A minibinder for a LytR/AlgR response regulator, mutation by mutation

The binder covers a strand edge and the neighboring helices and loops of an Actinomyces response regulator of the LytR/AlgR family, a surface that mixes hydrophobic and charged side chains.

Target sequence, possibly one domain of the protein: MKVTISIDPGLHETEVEVRAAALDEEVRRIESALTGLGAAPRLTATAGDRTVLLDPRRVLRFYTRDKKVLAQDAAGHWQVHHRLHELESMLPARDFIRINQGEIVNLAQVAFLDLSGTGTIGIQLKDGTRCFVSRRSIPRFKASLGL

Starting binder sequence: MSLEEALERAARELRKYIKDEEDYRMSLMFMTPFFYEEIGPGDEVLSADVYERPDGSVIVAMTYIDSRGRRRTARIEFVFDPKTGRLTRIGVLR

All structures here are computed, and each effect reflects how a prediction rates the interface, with nothing measured. Each trial mutates the parent sequence, meaning the best design up to that point.

1. Q: What do M29L and P33A, both in the binder's helix 2, do together? A: Computed binding goes down. Binder M29 lies against target L107, F141 and L145, whereas leucine keeps only L145. Alanine preserves proline's contacts with target L107 and A108, but binder T32 leaves target R94. Neither mutation can be blamed alone, and the pair is dropped.

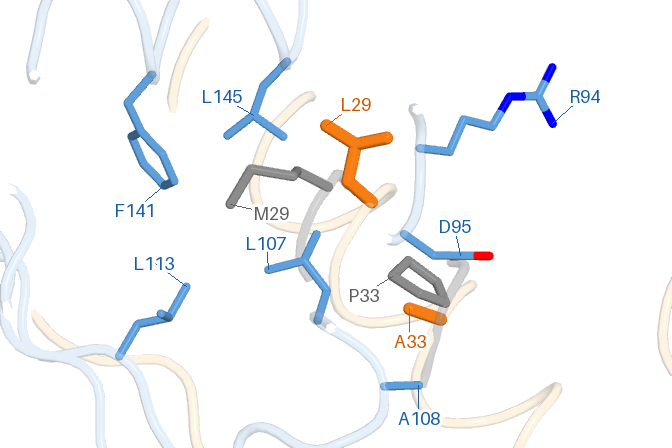
M29L and P33A near target L107, A108, F141 and L145, with old side chains gray, new ones orange and target residues blue. Here and below, any dashes link polar atoms that lie close in one sampled model; the discussion ignores those that don't recur across predictions.

2. Q: How does P33G fare? A: It ranks far worse and is discarded. Proline rests on target L107 and A108, while the glycine variant cannot be placed reliably. Glycine offers no side chain and may loosen the helix.

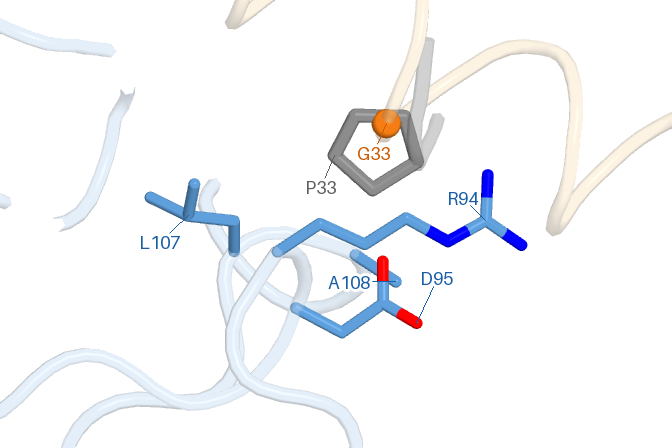
P33G beside target L107 and A108.

3. Q: What follows from R89K and I90G in the binder's strand 4? A: Predicted affinity decreases sharply, so the parent sequence stays. Binder R89 leans on target F112, and binder I90 pairs its backbone with target L113 while touching L115. The variant has no dependable binding position. Glycine plausibly weakens both strand and packing, though the lysine may contribute.

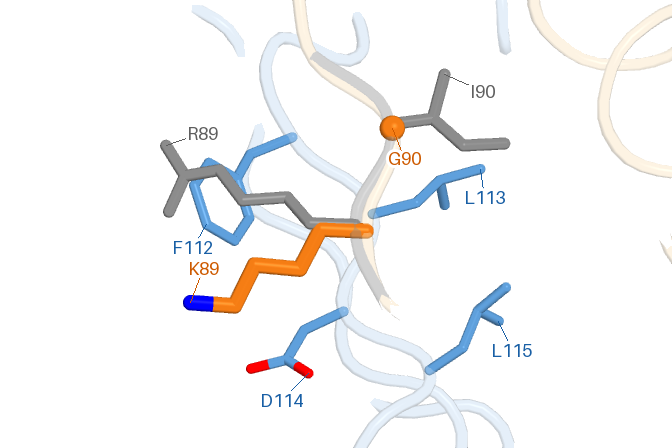
R89K and I90G opposite target F112, L113 and L115.

4. Q: What does M29L do alone? A: It is predicted to bind better and joins the parent sequence. Leucine meets target L107, F141 and L145 just as methionine does, so the contacts do not explain the gain; a less flexible side chain may cost less to hold still. The comparison points to P33A as the burden in trial 1.

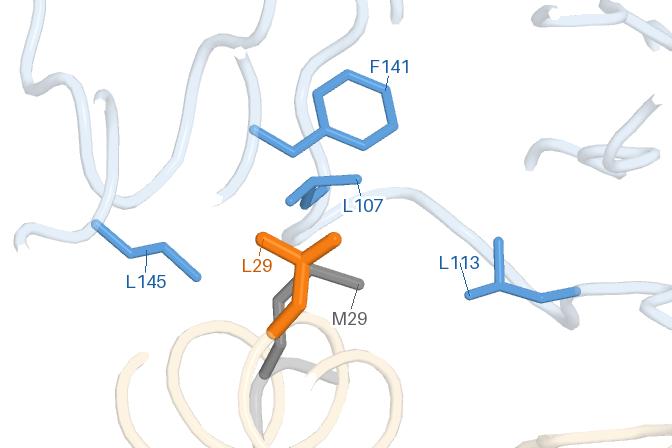
M29L among target L107, F141 and L145.

5. Q: How do Y36K and E37L in helix 2 affect the design? A: The pair is expected to reduce affinity and is not kept. Lysine gives up tyrosine's contact with target R94, perhaps through charge repulsion. Leucine still touches target A108 but cannot make glutamate's salt bridge to target R58. Their separate effects are unresolved.

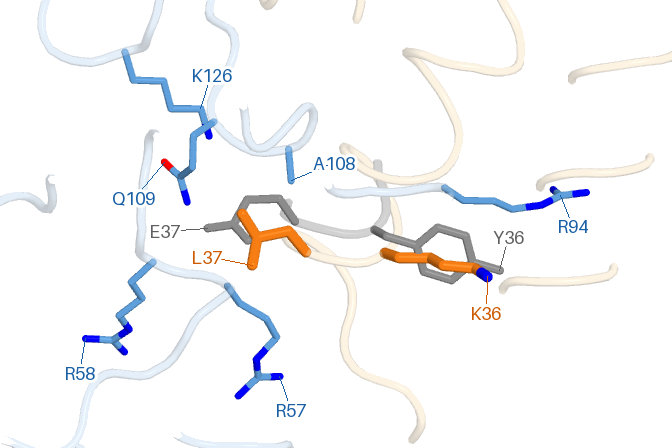
Y36K and E37L near target R58, R94 and A108.

6. Q: What happens with I90V in strand 4? A: The design ranks worse, and isoleucine stays. Valine keeps the backbone hydrogen bond to target L113, but its shorter side chain settles against that residue instead of target L115. The reduced reach may matter, although binder Y36 also loses target R94 and binder M26 gains target L145.

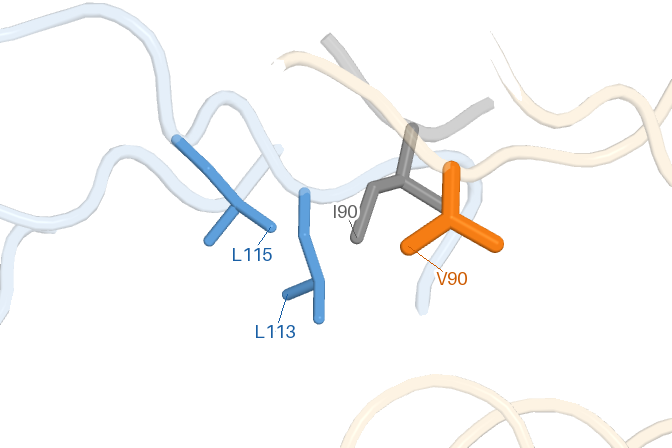
I90V beside target L113 and L115.

7. Q: What comes of combining T32R, P33A and F34Q in helix 2? A: Computed binding goes up, and all three enter the parent sequence. Binder F34 has no steady partner, but glutamine hydrogen-bonds to target K126 and the backbone of L107 and V110, and touches A108. Arginine stays against target R94 despite their like charges and adds a salt bridge to target D95. Alanine keeps proline's contacts, and binder E37 gains a hydrogen bond to target Q109. The new polar links may explain the gain, but no mutation is isolated.

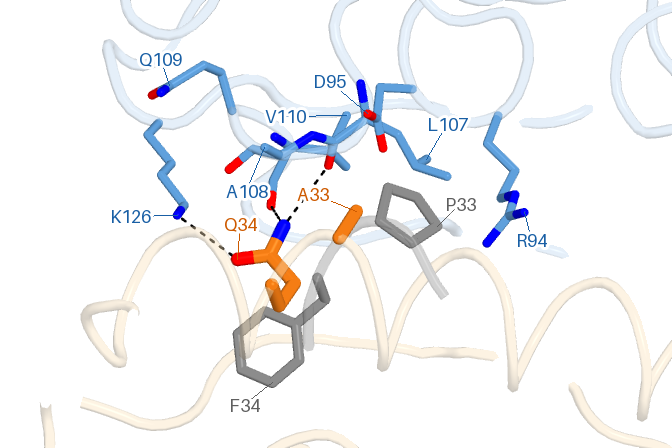
P33A and F34Q near target L107, A108, V110 and K126.

8. Q: Where do E22N and M26L, earlier in helix 2, leave the design? A: It ranks about the same, and neither is adopted. Asparagine only grazes target K142 and L147, giving up glutamate's salt bridge to the former. Leucine retains target L113 and L115 but loses L145. These lost contacts appear dispensable.

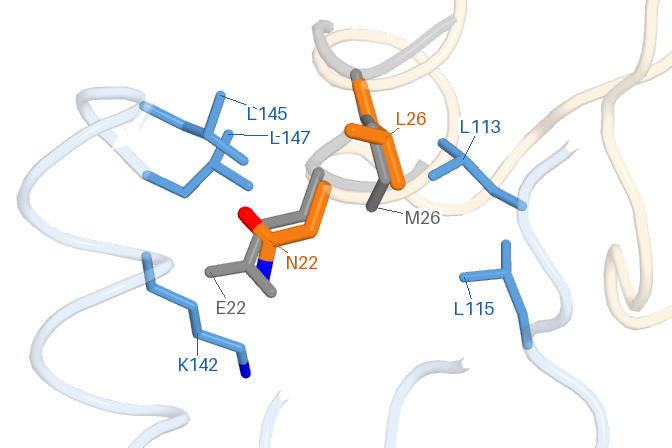
E22N and M26L near target L113, L115, K142 and L145.

9. Q: What is the effect of A33I? A: The variant is predicted to bind worse, so alanine remains. Both side chains touch target L107 and A108, but binder E37 loses its hydrogen bond to target Q109 and binder M26 gains target L147. The branched bulk may nudge the helix aside.

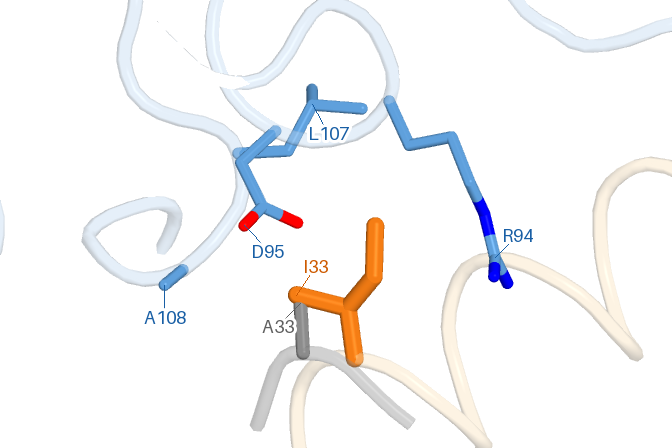
A33I beside target L107 and A108.

10. Q: How do T88V and I90V behave together in strand 4? A: Predicted affinity holds about level, and the parent sequence stands. Binder position 88 loses its backbone bond to target S116, and position 90 its contact with target L115. The binder shifts, trading its salt bridge from E22 to target K142 for one from D23 to target R135. This rearrangement may offset the cost of I90V seen in trial 6.

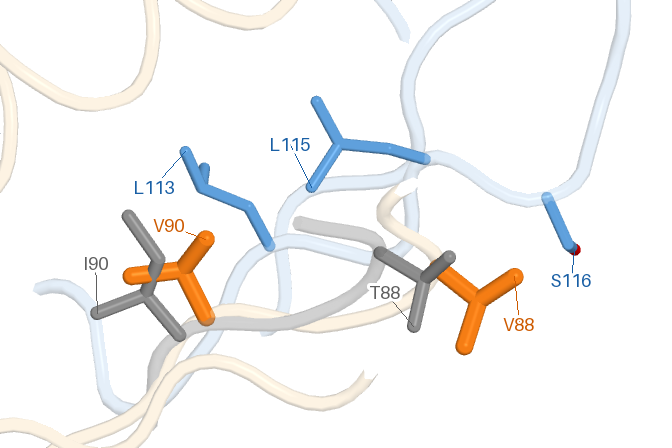
T88V and I90V along target L113, L115 and S116.

11. Q: And T88S? A: Computed binding is essentially unchanged, so threonine stays. Serine keeps the backbone bonds to target L115 and S116, suggesting that threonine's methyl group adds little. Binder R25 loses its hydrogen bond to the backbone of target G146 at no evident cost.

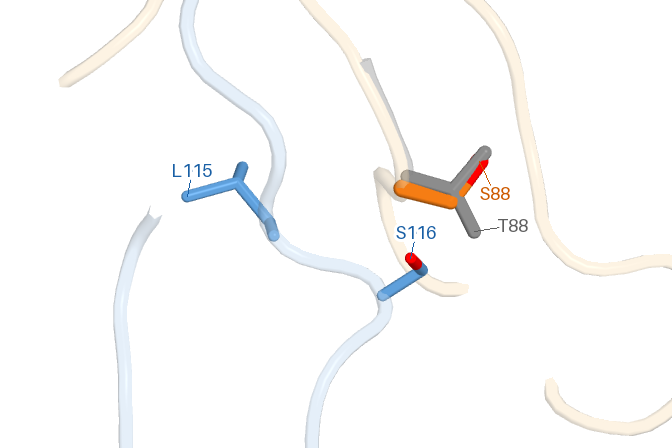
T88S beside target L115 and S116.

12. Q: What results from L29F and E37M in helix 2, with I90D in strand 4? A: The trio is expected to reduce affinity greatly and is rejected. In the parent sequence, L29 touches target R94 and L145, E37 bridges to target R58, and I90 meets target L115. No trustworthy arrangement emerges for the variant. Aspartate's charge beside a hydrophobic residue is one plausible cause, and crowding by phenylalanine another.

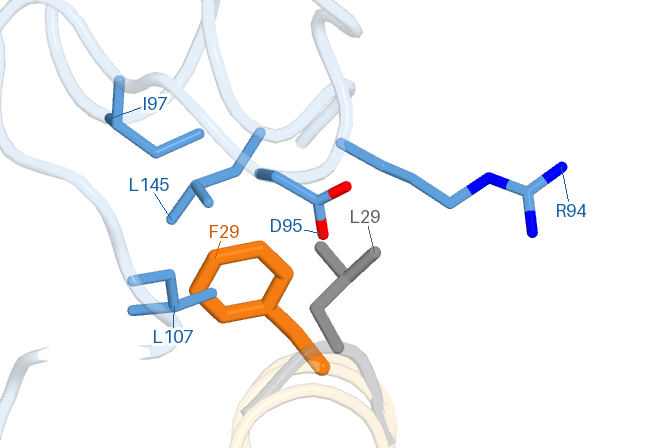
L29F near target R94, L107 and L145, with the variant laid onto the earlier design's pose.

13. Q: What does L87F do in the loop before strand 4? A: The ranking hardly moves, and leucine is retained. Either side chain rests on target L115. Target L113 loses binder M26 and F30 but gains binder I90, so the ring seems to be accommodated by repacking.

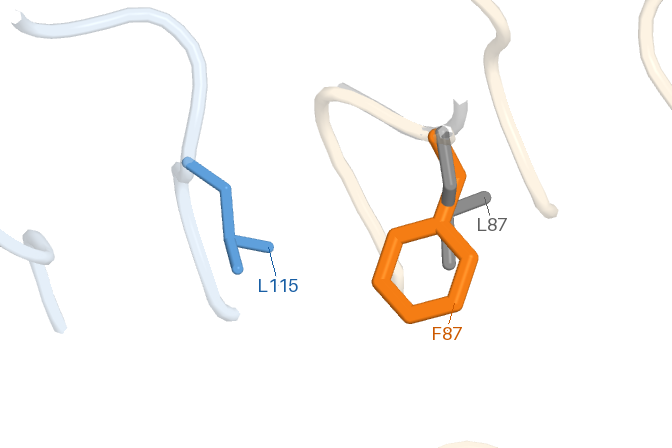
L87F beside target L115.

14. Q: How does the design respond to E37A? A: It is predicted to bind about as well, and the parent sequence is kept. Alanine loses the salt bridge to target R58 and the hydrogen bond to target Q109, and only brushes target A108. Such polar links may yield little because water competes for them.

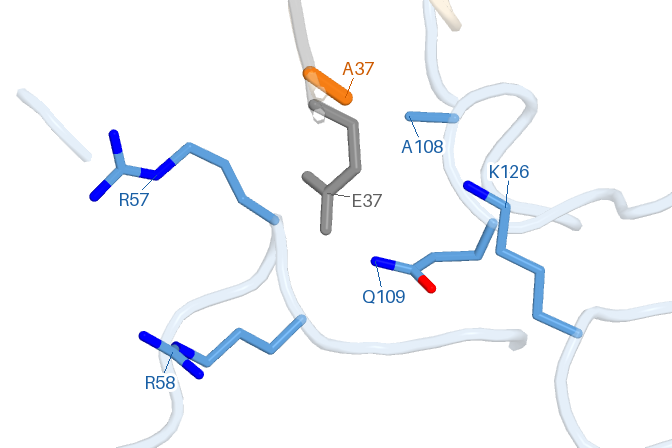
E37A near target R58, A108 and Q109.

15. Q: What happens when R25F accompanies Q34D in helix 2? A: Predicted affinity increases, and both are carried forward. Arginine bonds to the backbone of target G146 and touches L147, whereas phenylalanine nestles among target I138, F141, K142, L145 and L147. Aspartate gives up glutamine's hydrogen bonds and scarcely reaches target K126. Binder D23 gains a salt bridge to target R135 as binder E22 loses its own to target K142. Burying the ring in this largely hydrophobic patch is a plausible explanation, though neither mutation is tested alone.

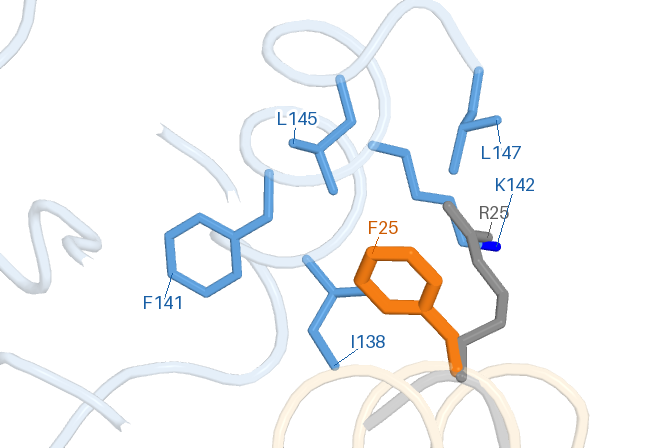
R25F among target I138, F141, K142, L145 and L147, with the old binder laid onto the new pose.

16. Q: What about T88Y in strand 4? A: Computed binding stays much the same, and the mutation is left out. Tyrosine preserves the backbone pairing with target L115 and S116 and finds no new partner, again suggesting that this position works mainly through its backbone.

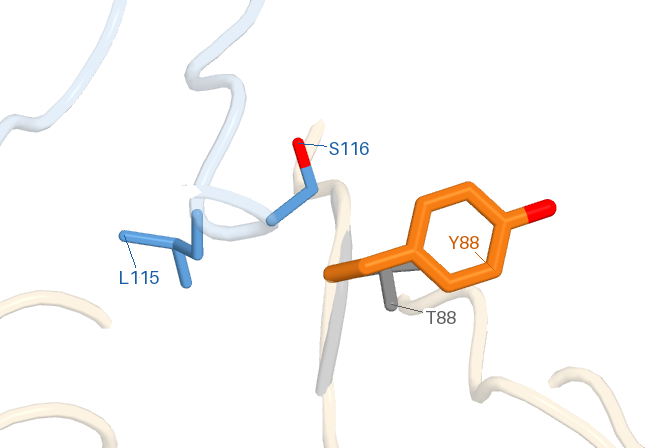
T88Y beside target L115 and S116.

17. Q: How do the loop mutations R86E and L87F fare with R89E in strand 4? A: The variant ranks far worse and is set aside. In the parent sequence, R86 sits near the like-charged target R135, L87 touches target L115, and R89 lies on target F112. The variant's placement is too uncertain for contacts to explain the drop. Since L87F alone is neutral in trial 13, suspicion falls on the charge reversals.

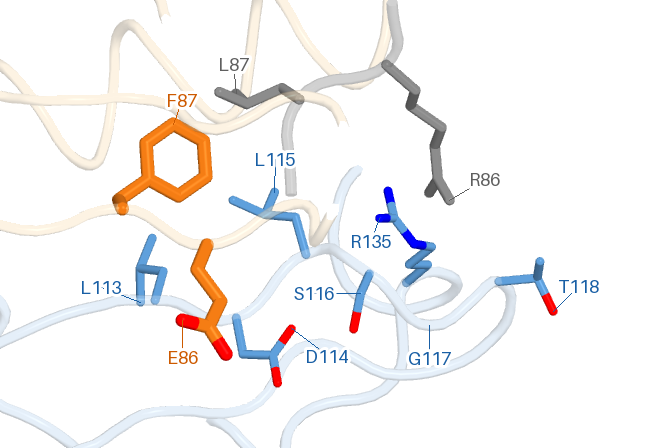
R86E and L87F near target L115 and R135, with the variant laid onto the earlier design's pose.

The best design comes from trial 15. It carries R25F, M29L, T32R, P33A and F34D relative to the start, and is predicted to bind far better, with a confidently modelled interface.

Final binder sequence: MSLEEALERAARELRKYIKDEEDYFMSLLFMRADFYEEIGPGDEVLSADVYERPDGSVIVAMTYIDSRGRRRTARIEFVFDPKTGRLTRIGVLR

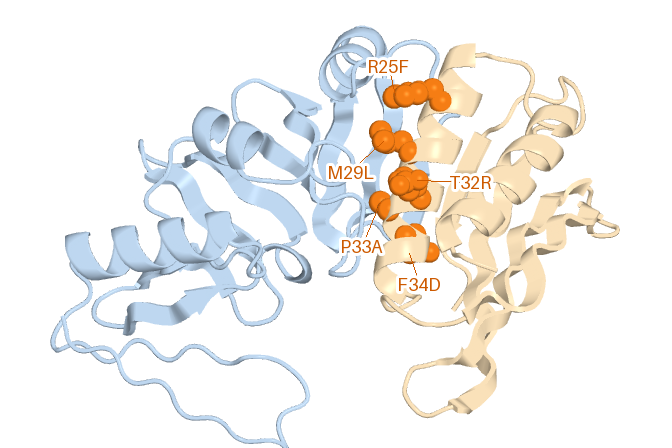
The final complex, with the target pale blue, the binder pale orange and side chains that differ from the start as orange spheres.

The predictions favor a binder that pairs a strand with the target's edge and lays a helix across its hydrophobic surface. Binder positions 88, 90 and 92 supply backbone hydrogen bonds to target A111, L113, L115 and S116. Position 88 accepts varied side chains, while 90 does best with isoleucine reaching target L115. On the binder's helix, the favored combination has an aromatic ring at 25 against target I138, F141 and L145, leucine at 29 and a compact alanine at 33 against target L107, and hydrophobic residues at 26 and 30. That alanine succeeds only alongside mutations at 32 and 34, where the final design has arginine and aspartate.

The salt bridges from binder E22 and E37 appear optional. The predictions disfavor glycine or isoleucine at binder position 33, as well as combinations that put glycine or aspartate at 90 or reverse the charges at 86 and 89.